The target is an alpha/beta hydrolase family protein from Acinetobacter, possibly just one domain of it.

Target sequence: MPQPIHFTHANGIPSASYQKFFSALGVEYDIKAIPVIGMSPEHPVTYTWTHLVNQVIADIEQQFPNQQVIGLGHSFGSLVTLMAAYKRPDLFSQLVIMDPPFVIGPKSAIF

Starting nanobody (VHH), numbered sequentially along the chain: QVQLQESGGGLVQPGGSLRLSCAASGTTLSRTLVGWYRQAPGKERELVASIFIEIFIYYAESVEGRFTISRDNVKNTLYLQMNSLKPEDTAMYYCRDEFDESWGQGTQVTVSS

This is the structural model for those sequences.
Amino acid sequence: MPQPIHFTHANGIPSASYQKFFSALGVEYDIKAIPVIGMSPEHPVTYTWTHLVNQVIADIEQQFPNQQVIGLGHSFGSLVTLMAAYKRPDLFSQLVIMDPPFVIGPKSAIF
Amino acid sequence: QVQLQESGGGLVQPGGSLRLSCAASGTTLSRTLVGWYRQAPGKERELVASIFIEIFIYYAESVEGRFTISRDNVKNTLYLQMNSLKPEDTAMYYCRDEFDESWGQGTQVTVSS
Repeated sequence: MPQPIHFTHANGIPSASYQKFFSALGVEYDIKAIPVIGMSPEHPVTYTWTHLVNQVIADIEQQFPNQQVIGLGHSFGSLVTLMAAYKRPDLFSQLVIMDPPFVIGPKSAIF
Repeated sequence: QVQLQESGGGLVQPGGSLRLSCAASGTTLSRTLVGWYRQAPGKERELVASIFIEIFIYYAESVEGRFTISRDNVKNTLYLQMNSLKPEDTAMYYCRDEFDESWGQGTQVTVSS
């Protein structure tokens, strides 16, 4: 009965870098994450972020079919998670937004 | 159905100002990622500015400090205030609802030197 979590990593910090954090959350959670966001040919990195939001949505639907998830994002990943929840509120039971950016300049990374 | 209607374009001298408007129906602009794109002759469309939920704002480097994106939630209308206009700002300007992937028909801005 582990609760599903979908995690979206910070720019430049692949999901594999968070293993100690995932372990600390414990066995009550089933944690899935995209290894490196923006590395899919179906969801290429662009300036608009739309492809990253769609990548997260598709990954949730693939990894947790017919389930709502806790959306967990870090830094830039928290912005992408929040946008995904606005676009598809039906996929999320809760959101955990860690250190989101508030202003995005012209050099904001899309990763 | 999402419908987006731009207005406010025109001919202006360098250094001048224009305010573009994008009236929306079939979507709530305060609940989506919405922005302005432009397309100059012979170029691809480029993102100029975008806004999401009042706290995430993007500007292209070429317009930062000169253009301001804003939204009126009562009128469900997106704005682009363009100051200190340059000939290189000449383009067709479009608004887009990023989540619905809808485009307006565009409004022409021409900055004559």

Every structure and binding effect described here is computed, not measured.

## Round 1: positions 31, 53 and 59

With R31->I + I53->M + Y59->F, predicted affinity is far lower. In the starting binder, R31 in CDR1 and I53 in CDR2 both rest against the target's helical Y86, while Y59 in CDR2 grazes target P106. The variant cannot be placed reliably on the target, so there are no new contacts to compare. The starting design remains the current lead.

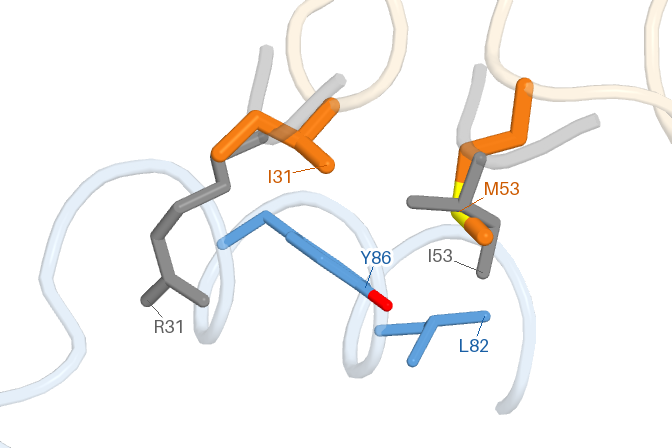
I53->M and R31->I near target L82 and Y86, with old side chains gray, new ones orange and target residues blue. Here and below, any dashes link polar atoms that lie close in one sampled model; the description keeps to bonds found in a majority of the models.

## Round 2: positions 33 and 99

L33->F + F99->R is far inferior by the score and is dropped. Binder L33 in CDR1 touches target M83, and F99 in CDR3 lies against target M83, Y86 and K87. No dependable pose emerges. Replacing an aromatic ring with a positive charge beside a lysine is plausibly costly, though the added bulk at 33 could also matter.

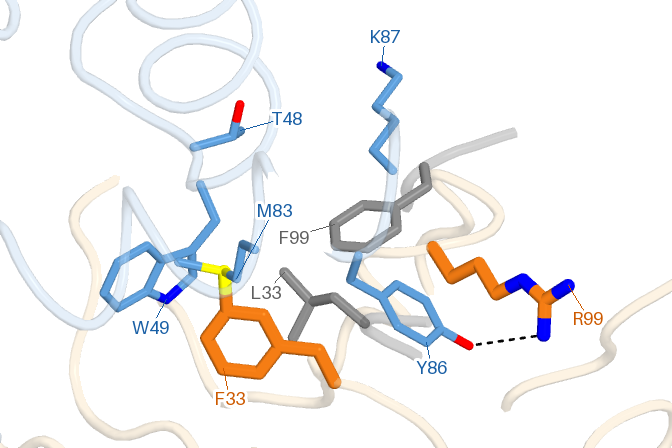
F99->R and L33->F with target W49, M83, Y86 and K87.

## Round 3: positions 31 and 52

After R31->N + F52->M, the modelled interface deteriorates sharply, leaving the binder's placement uncertain. In the current lead, F52 of CDR2 covers four helical target residues: L79, L82, M83 and Y86. Flexible methionine may cover this patch less well than a flat ring, but its effect cannot be separated from shortening binder R31.

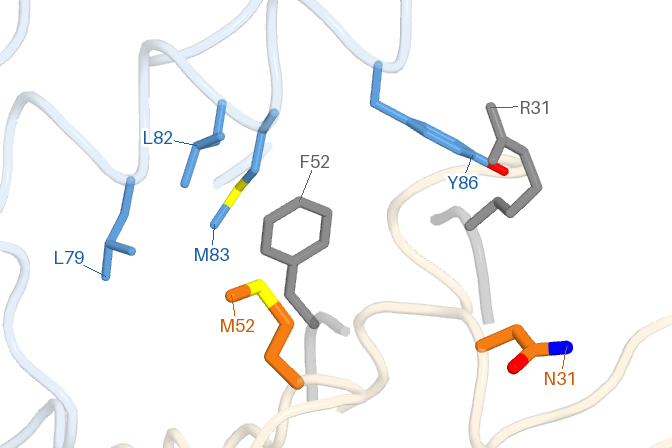
F52->M and R31->N beside target L79, L82, M83 and Y86.

## Round 4: positions 58 and 59

Y58->E + Y59->F gives higher predicted affinity and becomes the current lead. Binder Y58 lies against target W49, G105 and P106, whereas the new glutamate hydrogen-bonds to W49, whose ring NH is a natural partner for a carboxylate. Next door in CDR2, F59 settles onto target P106, which tyrosine only brushes. The pose shifts, and binder F56 gains contact with target V103. Either swap, or the shift itself, could account for the gain.

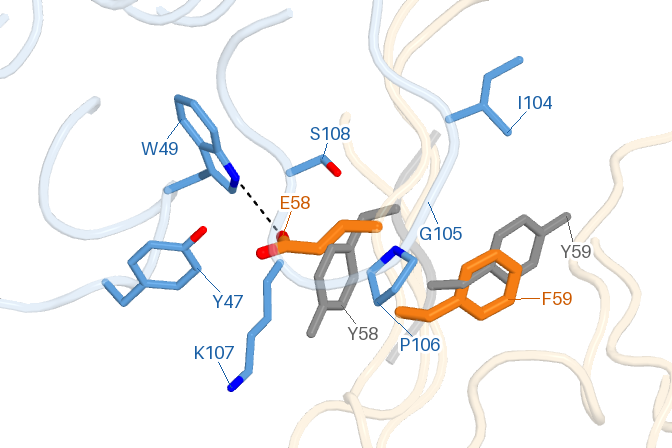
Y58->E and Y59->F with target W49 and the stretch from I104 to S108.

## Round 5: positions 33, 55 and 56

The swaps L33->W + I55->Q + F56->M leave predicted affinity much lower. In the current lead, L33 meets target W49 and M83, I55 touches target F102 and pairs its backbone with V103, and F56 contacts target W49, L79, M83 and V103. The variant has no trustworthy pose. A polar glutamine in this greasy region, or crowding by tryptophan, may be responsible.

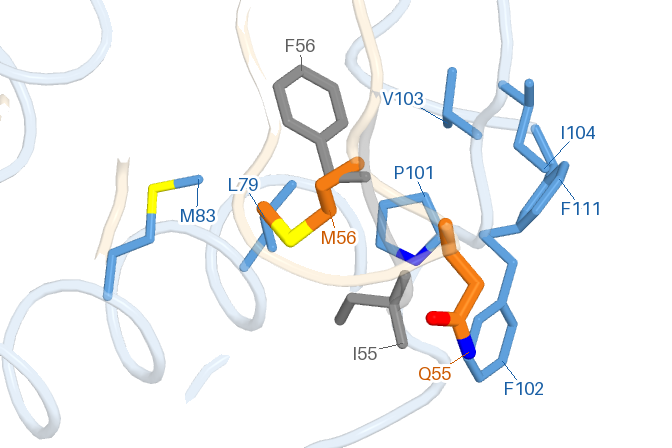
F56->M and I55->Q, overlaid on the earlier pose, near target L79, M83, F102 and V103.

## Round 6: positions 33, 52 and 55

L33->R + F52->Y + I55->L is markedly inferior by the score, and no clear binding mode results. Two of the swaps bring polarity to largely nonpolar sites: a charge where binder L33 meets target W49 and M83, and a hydroxyl where F52 covers target L79 and L82. Burying such groups without partners usually carries a penalty, which may apply here.

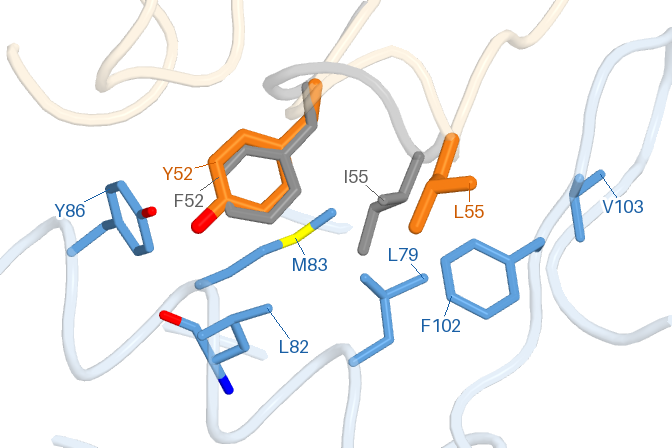
F52->Y and I55->L, laid onto the earlier pose, with target L79, L82, M83, Y86 and F102.

## Round 7: positions 31 and 55

With R31->I + I55->L, the modelled interface deteriorates greatly. Binder I31 still touches target Y86, and L55 still touches target F102. However, the backbone hydrogen bond from position 55 to target V103 disappears, as does the one from binder F99 to target K87. Those losses may contribute, and they show that backbone contacts can change while side chains keep their partners.

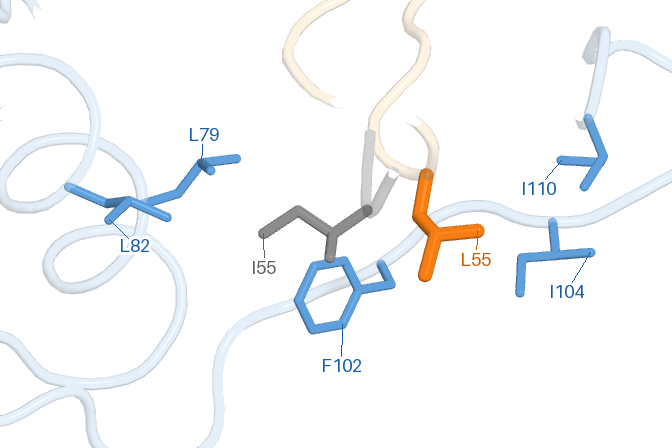
I55->L among target L79, L82, F102, I104 and I110.

## Round 8: positions 31 and 56

Predicted affinity for R31->F + F56->L is far lower. The swaps replace the binder arginine that leans on target Y86 and shrink the ring that spans target W49, L79, M83 and V103. Without a credible pose for the variant, the contacts cannot tell which change matters.

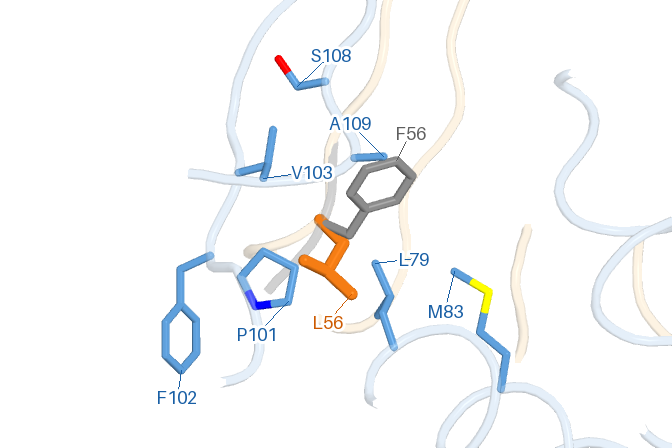
F56->L, superimposed on the earlier pose, near target L79, M83, F102 and V103.

## Round 9: positions 57 and 59

I57->L + F59->R is about equal by the score, so the current lead stays. In CDR2, position 57 loses its backbone hydrogen bond with target V103, and R59 merely skims target K107 where phenylalanine rests on P106. Binder F56 also loses touch with target V103. The contacts do not explain why these losses cost so little.

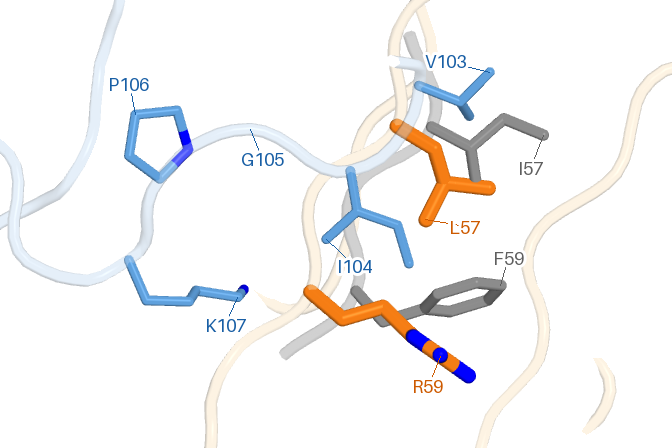
I57->L and F59->R along target V103 to K107.

## Round 10: positions 31, 52 and 101

R31->S + F52->L + E101->Q makes the modelled interface deteriorate severely, with no settled pose. In the current lead, E101 of CDR3 touches target T50 and forms a salt bridge with K87, which neutral glutamine cannot reproduce. The other two swaps trim side chains that contact target Y86, so all three are possible causes.

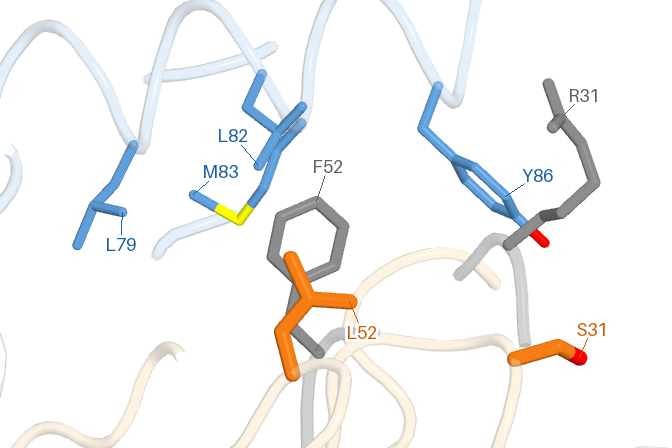
F52->L and R31->S facing target L79, L82, M83 and Y86.

## Round 11: positions 31 and 98

R31->K + E98->Y proves far inferior by the score. Binder E98 in CDR3 hydrogen-bonds to the target's helical T50, and a bulky tyrosine may be unable to take its place. Lysine keeps the charge at 31 but lacks arginine's flat end group for lying against target Y86. Both readings are tentative because the variant's position is unresolved.

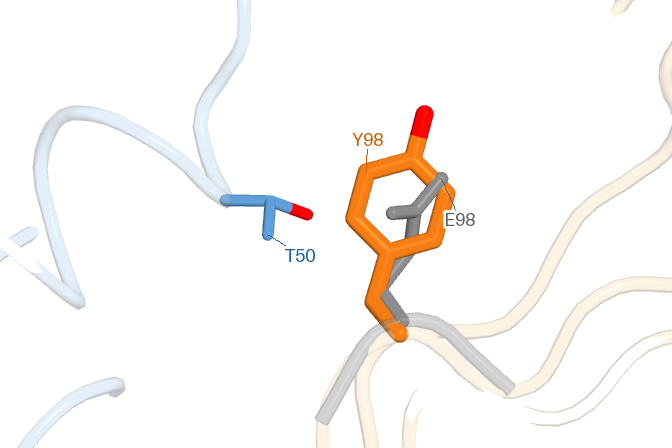
E98->Y, placed on the earlier pose, beside target T50.

## Round 12: positions 56 and 98

With F56->L + E98->Q, predicted affinity is essentially unchanged, and neither swap is kept. Binder Q98 retains the hydrogen bond to target T50, suggesting that this bond needs no charge. L56 holds target W49 and V103 but gives up L79 and M83.

Elsewhere, binder L33, F52 and F59 lose contact with target M83, L79 and P106, respectively. In return, binder L47 reaches target K107, I55 reaches target L79, and F59 pairs its backbone with target G105. Gains and losses appear to cancel.

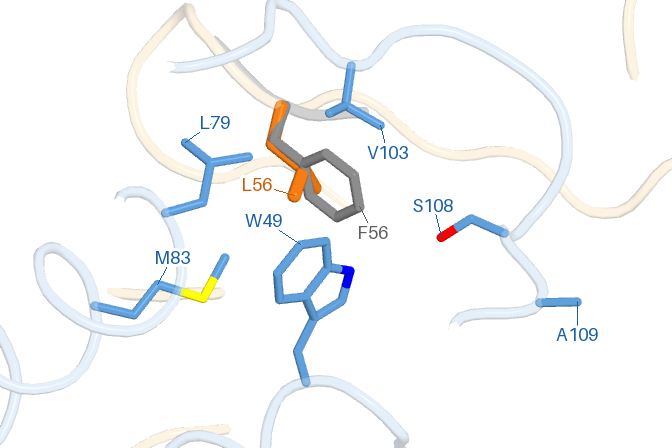
F56->L with target W49, L79, M83 and V103.

## Round 13: positions 53, 55 and 56

With I53->M + I55->L + F56->M, the modelled interface improves, and all three CDR2 swaps enter the current lead. M53 reaches target L82 as well as Y86. L55 moves from target F102 to L79 while keeping its backbone bond with V103. M56 retains target W49, L79 and V103 but releases M83.

Binder E58 also gains target I110, and F59 gains a backbone bond with target G105, although L33 leaves target W49 and M83 and F99 loses its hydrogen bond to target K87. Flexible nonpolar side chains may let CDR2 fit the helical patch and the strand together. L55 and M56 both appear in earlier losing combinations, so their value probably depends on the accompanying swaps.

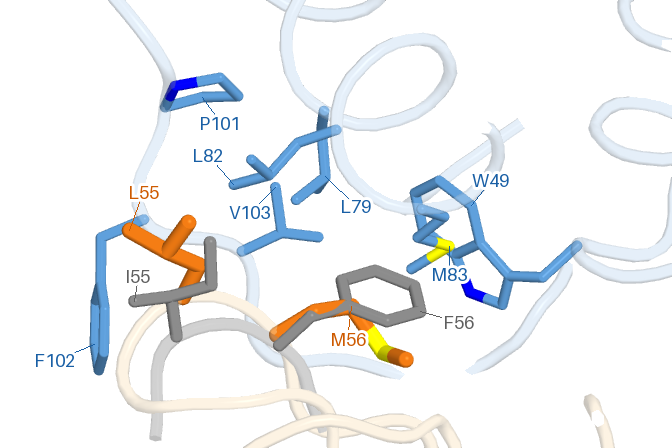
F56->M and I55->L amid target W49, L79, M83, F102 and V103.

## Round 14: positions 31 and 98

R31->I + E98->D is inferior by the score and is set aside. Binder I31 maintains contact with target Y86, but D98 only grazes target T50, and the hydrogen bond is gone. Aspartate is one carbon shorter than glutamate or glutamine, both of which make that bond, so insufficient reach is a likely explanation.

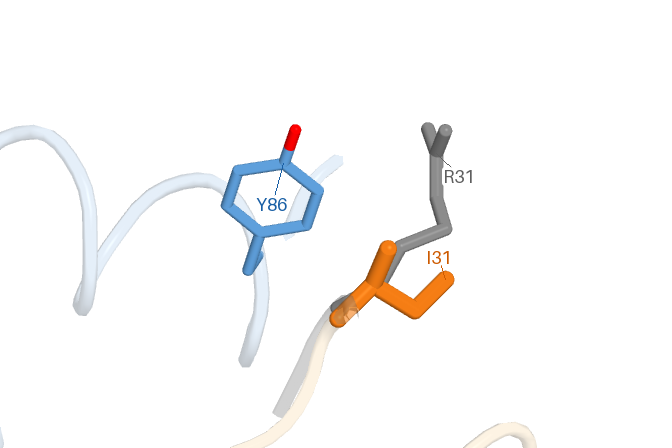
R31->I next to target Y86.

## Round 15: positions 55 and 58

For L55->I + E58->K, predicted affinity is much lower, and no reliable complex is obtained. Binder E58 hydrogen-bonds to target W49 and touches I110. Lysine reverses the charge and cannot accept that bond. Restoring isoleucine, which branches close to the backbone, could also disturb how position 55 meets target L79 and V103.

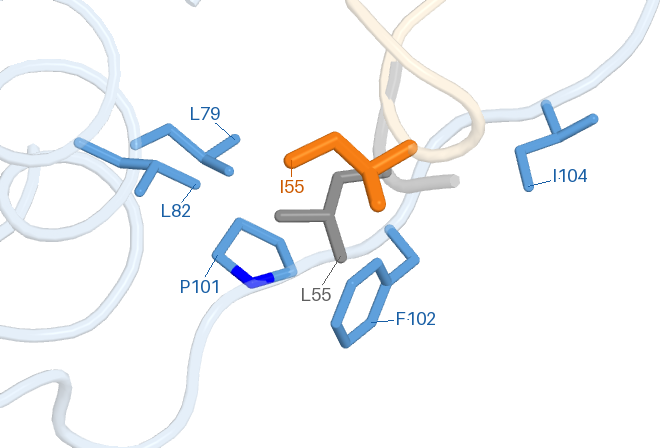
L55->I near target L79, L82, P101, F102 and I104.

## Round 16: positions 55, 59 and 99

L55->Y + F59->Y + F99->Y causes the modelled interface to deteriorate steeply. The swaps enlarge the binder residue on target L79 and add hydroxyls at 59, whose backbone pairs with target G105, and at 99, which lies on target M83, Y86 and K87. Extra bulk or polarity may fit poorly, but the pose is too uncertain to show where.

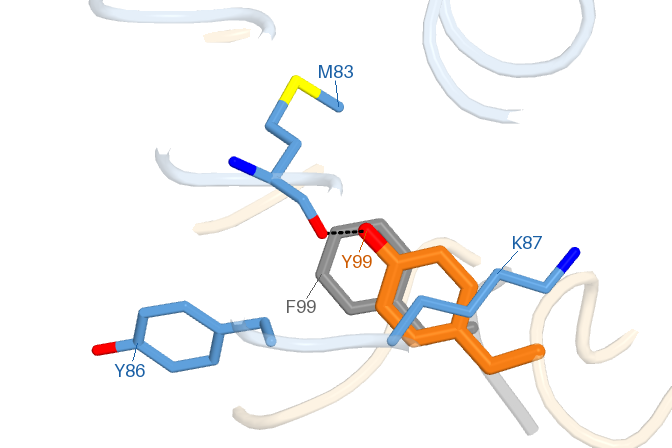
F99->Y beside target M83, Y86 and K87.

## Round 17: positions 56 and 58

M56->D + E58->Q is greatly inferior by the score. Binder D56 takes over the hydrogen bond to target W49, which Q58 now scarcely reaches, and keeps contact with L79 but not V103. The pose shifts: binder L55 slides from target L79 to F102, and I57 loses both its backbone bond with target V103 and its contact with I104. The relocated hydrogen bond apparently cannot offset a charge in a nonpolar site and looser strand pairing.

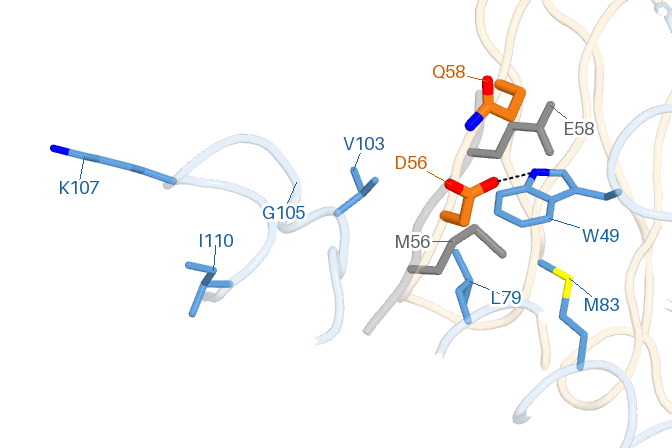
M56->D and E58->Q with target W49, L79, V103 and I110.

## Round 18: positions 52 and 56

F52->L + M56->F yields far lower predicted affinity and no convincing pose. In the current lead, F52 covers target L79, L82 and M83, while M56 meets target W49, L79 and V103. Earlier leads accommodate F56, so suspicion falls on losing the ring at 52, although F56 might also suit its new neighbours poorly.

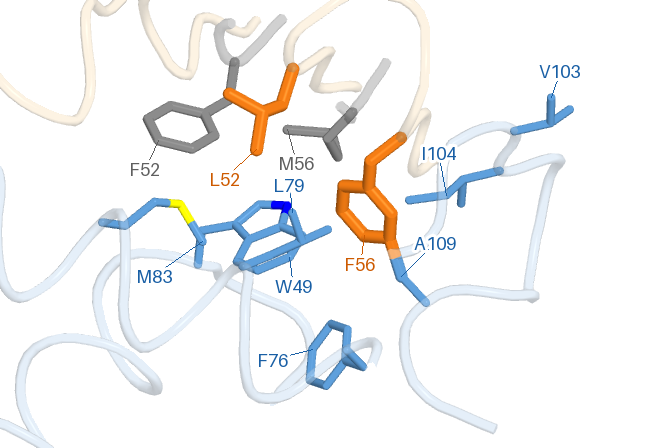
M56->F and F52->L among target W49, L79, M83 and V103.

## Round 19: positions 31 and 100

R31->I + D100->R is superior by the score and becomes the current lead. Binder I31 rests on target Y86, as arginine does. In CDR3, D100 has no lasting target contact, whereas R100 lightly touches target Y86 and K87. Binder L33 also regains target W49. Since I31 appears in several losing variants, R100 or the combination may supply the benefit, but these modest contact changes do not fully explain it.

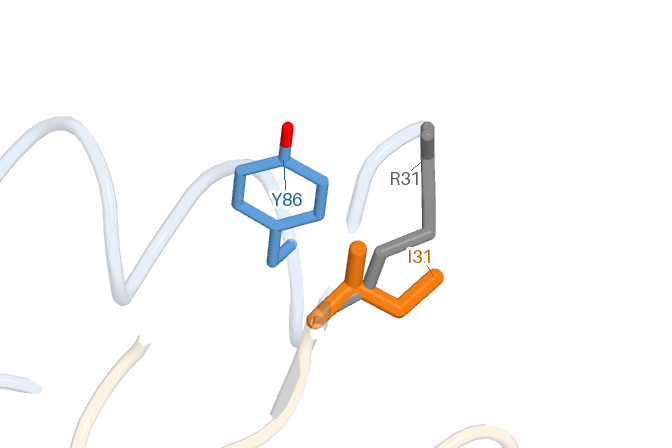
R31->I shown against target Y86.

## What the target wants

The best design overall comes from round 19 and carries R31->I + I53->M + I55->L + F56->M + Y58->E + Y59->F + D100->R. Its predicted affinity is far higher than that of the start, and its interface is modelled with confidence.

Final sequence: QVQLQESGGGLVQPGGSLRLSCAASGTTLSITLVGWYRQAPGKERELVASIFMELMIEFAESVEGRFTISRDNVKNTLYLQMNSLKPEDTAMYYCRDEFRESWGQGTQVTVSS

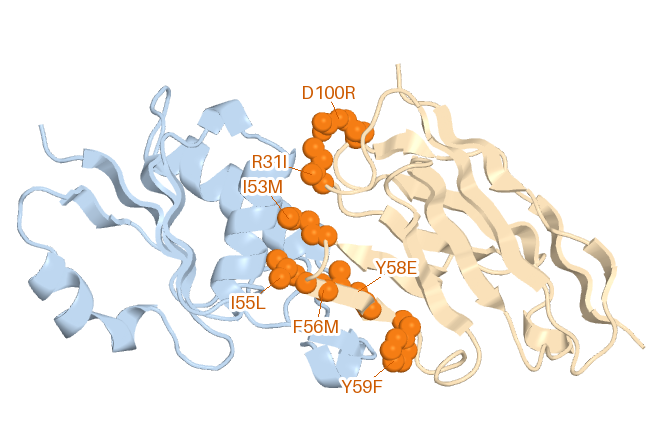
The whole final complex, with the target pale blue, the binder pale orange and side chains that differ from the start as orange spheres.

The predictions favor nonpolar coverage of the target's helical W49, L79, L82, M83 and Y86. Phenylalanines at binder positions 52 and 99 sit on this patch, and every variant replacing either fares far worse, though always alongside other swaps. Around them, I31, L33, M53, L55 and M56 complete the surface. Along the target strand from V103 to G105, binder residues 55, 57 and 59 make backbone hydrogen bonds, with I57 resting on target I104 and F59 on target P106.

Polar groups are favored where they have a specific partner: binder E58 with target W49, framework E61 with target S108, E98 with target T50, and E101 with target K87. At 98, reach seems to count for more than charge.

The predictions disfavor combinations that put charged or polar groups into the nonpolar patch, enlarge position 33, shorten position 98 or remove the glutamate at 58. They also reward judging swaps in context, since several residues of the best design first appear in variants that score poorly.